User: The target is a bacterial HEPN domain-containing protein: MNFFDTFQDDLKKQRYKKAAFELHQATERFYSCLLLVLTNYKPNTHNLKLLNSLSILQDERLAEVFPQDSKFQRRRFQLLKRAYVDARYSEHYQITEEELTWLAERVRDLQALTEELCLEKIESFER

The starting nanobody is: QVQLQESGGGLVQAGDSLRLSCAASGRTDDLDAMGWFRQAPGKEREFVAASHYKDFYADSVKGRFTISRNNAKNTVYLQMNSLKPEDTAVYYCVALFLRQKEGGGSLEWTRYWGQGTQVTVSS

The two are predicted to dock like this:
């Protein structure tokens, strides 16, 4: 069962904090895999802002995954970023199904884009 | 608008050291990260190092290269030790900004590139 299957099950069961943590872990893994393929270096960090910045340095198409156009979008990225700690340990961390659904679409776009970029890199080795 | 100027490239022998500099000028507020990429002839551009709240290195240069940053001068440095012929490339500085668009509340990512500086390592 992949991360999105587990996420959808928890969303259906209204386990919103757990679902947020699962999205964070998926996001971290997609960024880390991308960076490993592109640079041969796997970052040792759980900070999604840092992983986002490093990924955009590699390819500016990554800037589109988490848009910064509105304060709702910026707030939703912050909810995802905070999920690593706060979703497990903070009673003040609250996230809605709408916010989770929006974030899940962002993470699916990240998965698709990182797969595309990894394939481009692998194809450059094979010529 | 931002301008990046690399310097410090040249011809050296294997085992030598070289220090690259890259200065950012113009509107340099909201600087998020700076780093280095390189491109050898006939090859794709590849990541070398980046400086954020901590430093990151491609595996091929880790332990030999050190990135550092002077935020007051908006300058990033790449100290390259134990140079090898395979380090031969044009080295490009890159800077990443997250800044507010004119007249609005939206932010945008903008990536700027330098012109590059040649590093040649002979055996």

How does it sit on the target?

Expert: The structures and binding effects here are all computed, not measured, and may be mistaken. Numbering is sequential along each chain, not an antibody scheme.

The binder's Phe37, Val94, Leu96 and Trp109 cover a target helix around Ile56 and Leu57, flanked by salt bridges from binder Asp32 to target Lys49 and binder Arg111 to target Glu60. CDR2 meets target Leu50 and the loop around Tyr41, while CDR3 reaches target Gln68 and Arg74.

User: Up, down, or flat: binding with valine in place of Leu96?

Expert: Down sharply, by prediction. This CDR3 leucine rests against target Ser53, Ile56 and Leu57, and the variant cannot be placed reliably. Valine may be too short to fill that space.

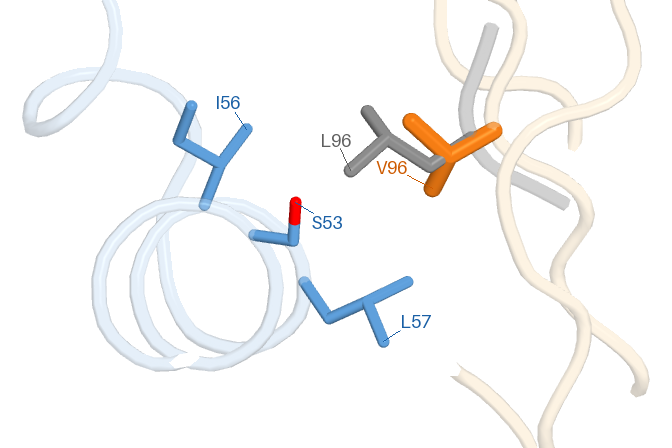
Valine (orange) in place of Leu96 (gray), overlaid on the earlier pose, with target Ser53, Ile56 and Leu57 in blue. Dashes in these pictures mark polar contacts in a single prediction; a bond that most other predictions lack is treated as absent in the text.

User: What verdict would you give glycine in place of Asp30?

Expert: Very favourable; predicted binding rises greatly, making this the running best. Neither residue at this CDR1 position steadily touches the target, but binder His52 gains a hydrogen bond to target Ser53, and binder Arg111 one to target Gln58's backbone. Added flexibility or the lost charge may help indirectly.

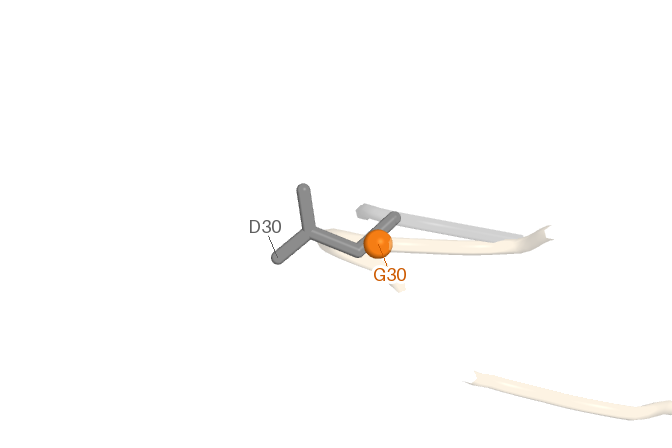
Glycine in place of Asp30, with no target residue near enough to show.

User: Suppose we had valine in place of Tyr57 and serine in place of Arg111. What would happen?

Expert: Binding would probably weaken greatly. Tyr57 in CDR2 only grazes target Tyr41, whereas Arg111 in CDR3 hydrogen-bonds to the target backbone at Leu57 and Gln58 and lies against Glu60. No dependable pose emerges. Losing arginine is a plausible cause, but the mutations are not separated.

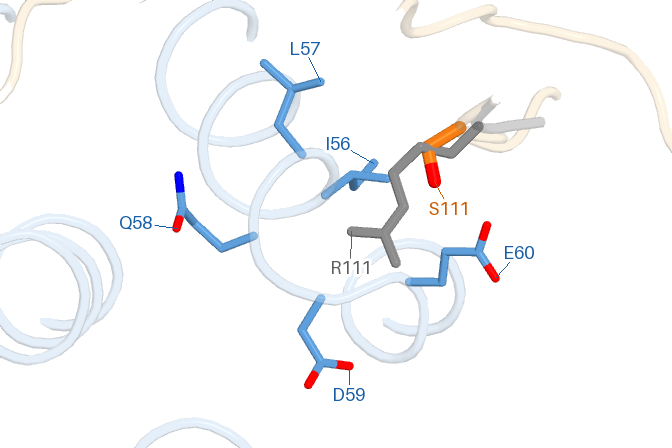
Serine in place of Arg111, overlaid on the earlier pose beside target Ile56 through Glu60.

User: Would isoleucine in place of Leu98 be worth keeping?

Expert: No, predicted binding declines steeply. This CDR3 leucine leans on target Gln68, and the variant's placement is uncertain. The side chains are equal in size, so branching nearer the backbone may be the problem.

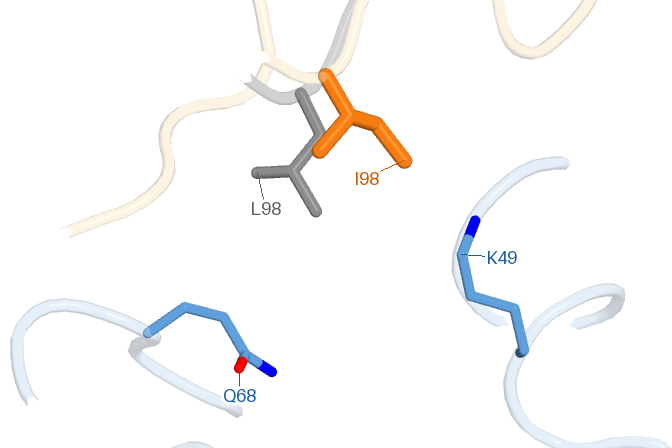
Isoleucine in place of Leu98, with target Lys49 and Gln68.

User: Would tryptophan in place of Phe56, plus aspartate in place of Arg111, improve on the running best?

Expert: No, a large predicted setback, without a trustworthy pose. Phe56 in CDR2 fits against target Tyr41, Pro43 and Leu54. Tryptophan might crowd that patch, and aspartate might repel target Glu60; either could be responsible.

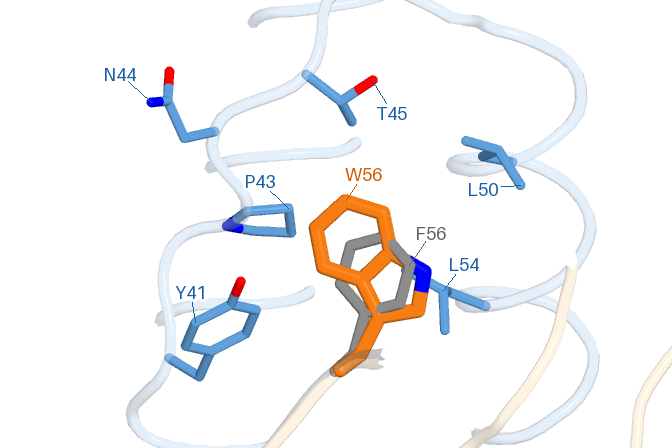
Tryptophan in place of Phe56, overlaid on the earlier pose near target Tyr41, Pro43 and Leu54.

User: Up, down, or flat with glutamate in place of Asp32?

Expert: Far down, as modelled. This CDR1 position keeps its salt bridge to target Lys49 but loses its hydrogen bond to target Ser53. The shorter aspartate apparently has the reach to serve both.

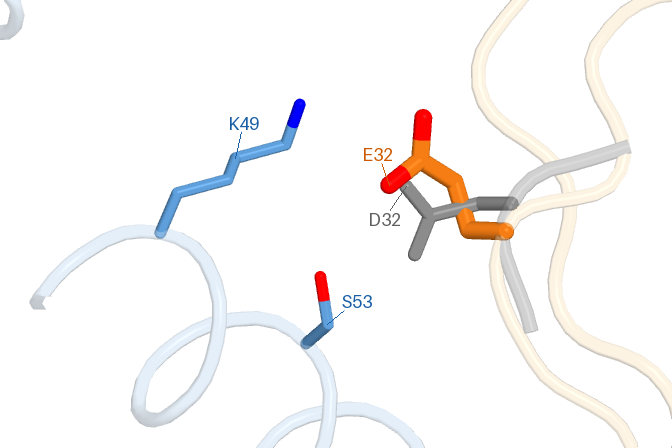
Glutamate in place of Asp32, with target Lys49 and Ser53.

User: Your verdict on leucine in place of His52?

Expert: Unfavourable; predicted binding falls heavily. This CDR2 histidine touches target Leu50 and hydrogen-bonds to target Ser53, while the variant has no convincing placement. A wholly nonpolar side chain may suit this partly polar spot poorly.

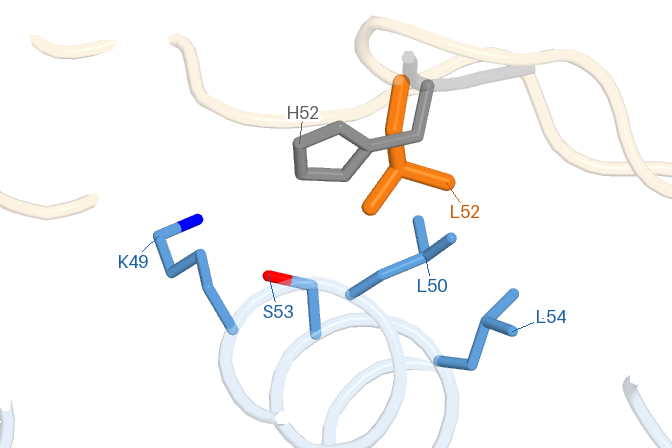
Leucine in place of His52, with target Lys49, Leu50, Ser53 and Leu54.

User: What would happen with tyrosine in place of Leu98?

Expert: Binding is expected to weaken greatly. Tyrosine keeps the contact with target Gln68 and even adds a hydrogen bond to it, so the contacts do not explain the loss.

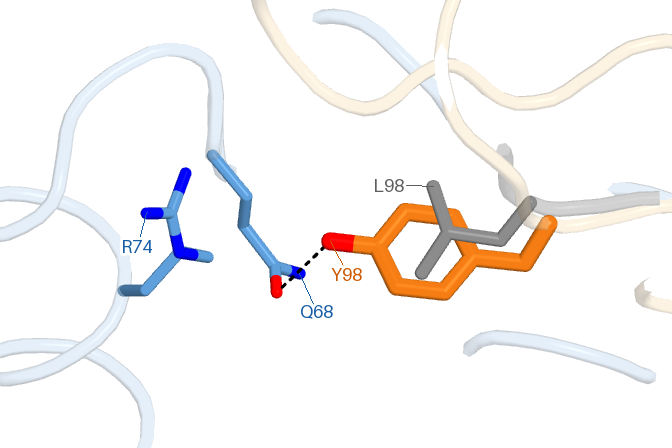
Tyrosine in place of Leu98, with target Gln68 and Arg74.

User: Would leucine in place of His52 be worth keeping alongside tyrosine in place of Leu107?

Expert: No, computed binding declines severely. Leu52 touches target Leu50 but cannot hydrogen-bond to Ser53. In CDR3, Tyr107 stays against target Arg74 and adds Gln68, while binder Phe47 picks up target Leu54. Leu52 is damaging alone, so it could account for the result.

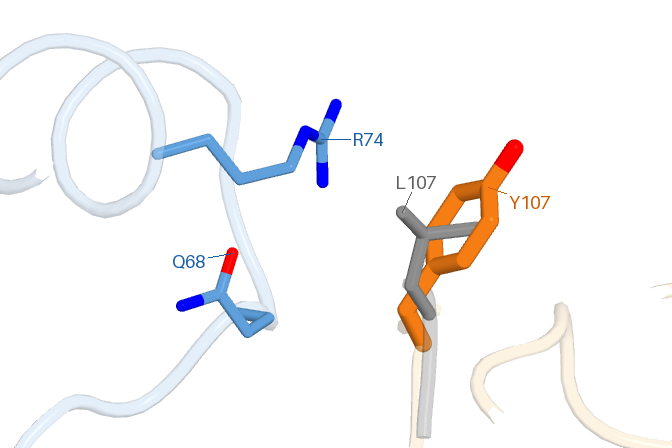
Tyrosine in place of Leu107, with target Gln68 and Arg74.

User: Would switching to serine in place of Leu107 be an improvement?

Expert: No, a predicted setback. Serine makes a backbone-to-backbone hydrogen bond with target Gln68 but gives up leucine's packing against target Arg74, suggesting that bulk matters here.

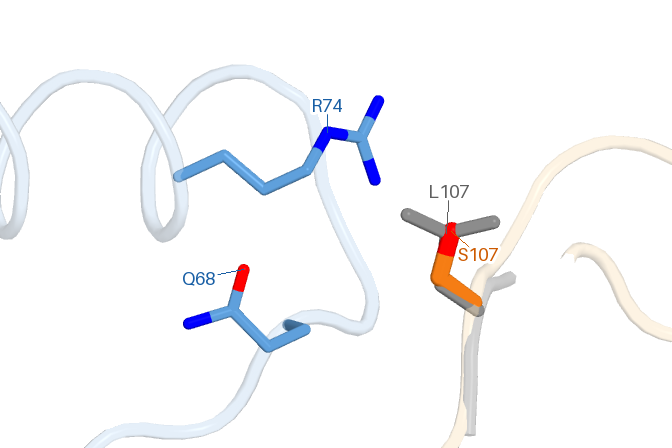
Serine in place of Leu107, with target Gln68 and Arg74.

User: Up, down, or flat: glutamate in place of Tyr53 with glutamine in place of Lys54?

Expert: Up, by prediction, and both CDR2 mutations join the running best. Position 53 trades contact with target Leu50 for a hydrogen bond to target Asn47. Position 54 stays on Leu50 but loses its bond to target Asn44's backbone. Less positive charge near target Lys49 might help, though neither mutation can be credited alone.

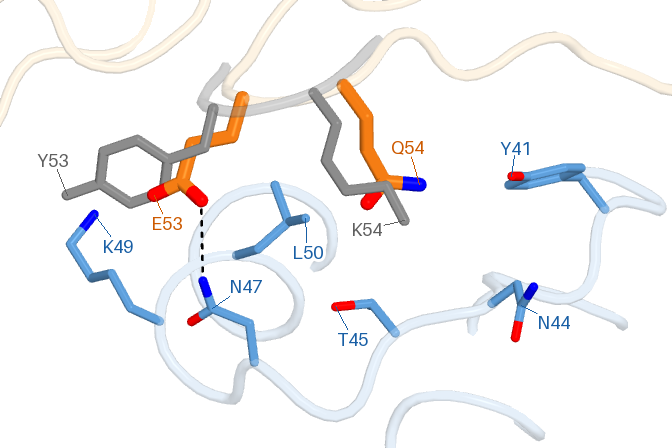
Glutamate in place of Tyr53 and glutamine in place of Lys54, near target Asn44, Asn47, Lys49 and Leu50.

User: What verdict for tyrosine in place of Leu107 on its own?

Expert: Neutral; predicted binding is flat, so leucine stays. Tyrosine likewise lies against target Arg74, which fits a need for bulk. A new hydrogen bond from binder Gln54 to target Thr45 brings no evident gain.

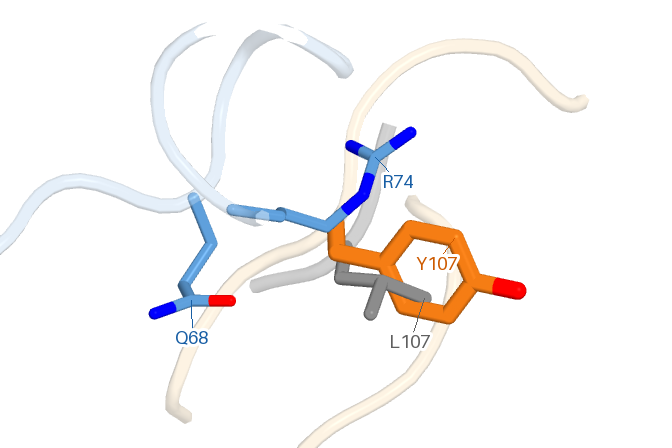
Tyrosine in place of Leu107, beside target Gln68 and Arg74.

User: Suppose aspartate were introduced in place of Gly105. What then?

Expert: Binding is predicted to improve, and this becomes the running best. The CDR3 glycine has no steady contact, whereas aspartate forms a salt bridge with target Arg74 and bonds to it through its own backbone. It also touches target Lys71 and hydrogen-bonds to that residue's backbone. Binder Ser106 and Leu107 gain hydrogen bonds to target Asp69 and Gln68, respectively. The acid seems to anchor the loop on a basic patch.

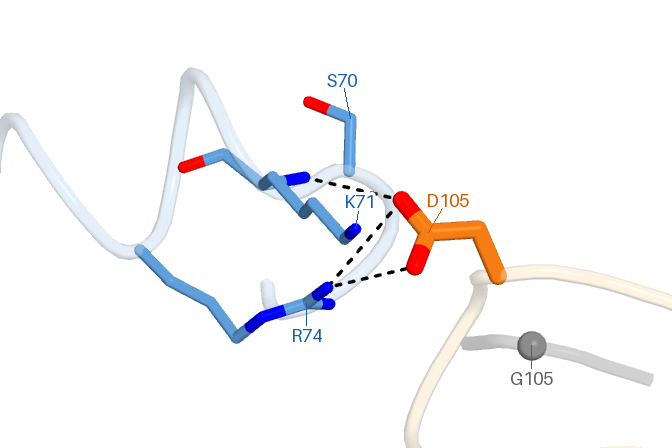
Aspartate in place of Gly105, with target Ser70, Lys71 and Arg74.

User: Would threonine in place of Leu107 be worth adopting?

Expert: No, modelled binding declines. Threonine hydrogen-bonds to target Arg74 and the Gln68 backbone, but leucine's packing is gone, and binder Asp105 loses its hold on target Lys71 and its backbone bond to Arg74. New contacts from binder Trp109 and Arg111 apparently do not compensate.

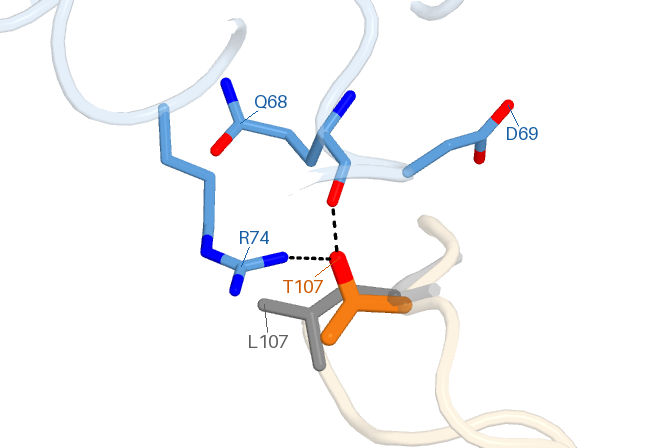
Threonine in place of Leu107, with target Gln68, Asp69 and Arg74.

User: Would threonine in place of His52 improve on the running best?

Expert: No, it is predicted to be a lateral change, so histidine stays. Threonine only brushes target Leu50 and lacks the bond to target Ser53, so that bond looks dispensable in this design. Leucine's poor showing may instead reflect its shape or lack of polarity.

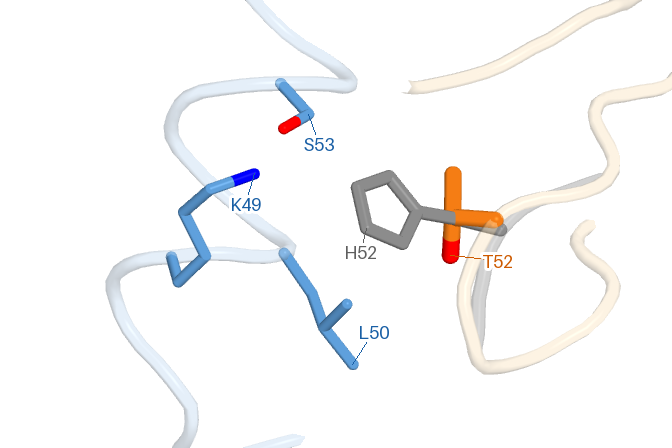
Threonine in place of His52, with target Lys49, Leu50 and Ser53.

User: Up, down, or flat with valine in place of Glu53?

Expert: Flat, as computed, and glutamate stays. In the running best it now rests on target Leu50, while valine scarcely reaches target Asn47 or Leu50. The negative charge here therefore seems unnecessary.

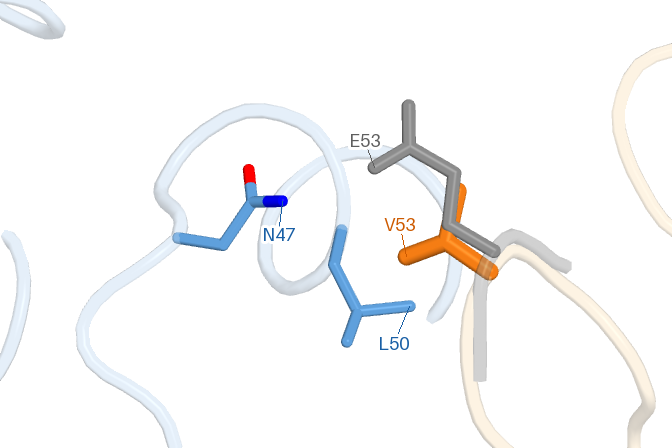
Valine in place of Glu53, with target Asn47 and Leu50.

User: Your verdict on glutamine in place of Asp59 with isoleucine in place of Leu96?

Expert: Neutral; predicted binding hardly moves, and neither is kept. Gln59 in CDR2 retains contact with target Asn40 and adds a backbone hydrogen bond to target Thr39. Ile96 covers target Ser53, Ile56 and Leu57 as leucine does, suggesting that valine's trouble there is size more than branching.

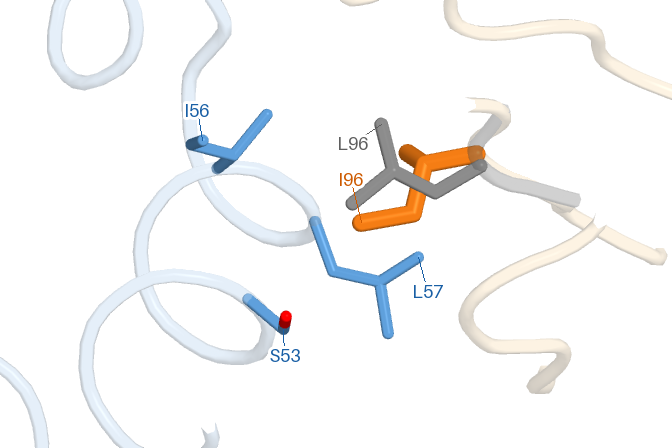
Isoleucine in place of Leu96, with target Ser53, Ile56 and Leu57.

User: Which design comes out best?

Expert: The one carrying Gly30, Glu53, Gln54 and Asp105, which has a confidently modelled interface and far better predicted binding than the start.

Its sequence is: QVQLQESGGGLVQAGDSLRLSCAASGRTDGLDAMGWFRQAPGKEREFVAASHEQDFYADSVKGRFTISRNNAKNTVYLQMNSLKPEDTAVYYCVALFLRQKEGGDSLEWTRYWGQGTQVTVSS

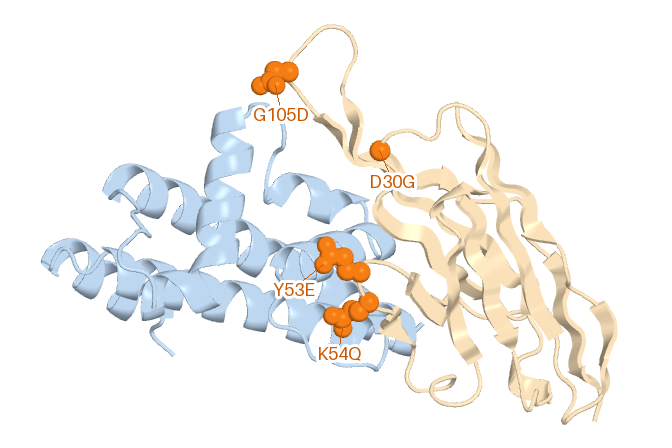
The final complex, with the target pale blue, the binder pale orange and the changed side chains as orange spheres.

User: What does this target want from a binder?

Expert: The predictions favour nonpolar cover for the target helix at Ile56 and Leu57, from binder Val94, Trp109 and a leucine-sized residue at 96. Around it, they favour complementary charges: Asp32 for target Lys49, Asp105 for target Arg74, and probably Arg111 for target Glu60. They also favour glycine at binder position 30, leucine at 98, and a side chain at 107 large enough to lie against Arg74. Binder position 52 accepts histidine or threonine, and 53 glutamate or valine.

In the binder, they argue against lengthening Asp32, shrinking Leu96, isoleucine or tyrosine at 98, leucine at 52, and small polar residues at 107. Keeping Phe56 and Arg111 looks prudent, though that rests on paired mutations. An added hydrogen bond is no assurance of better predicted binding, especially when it costs packing.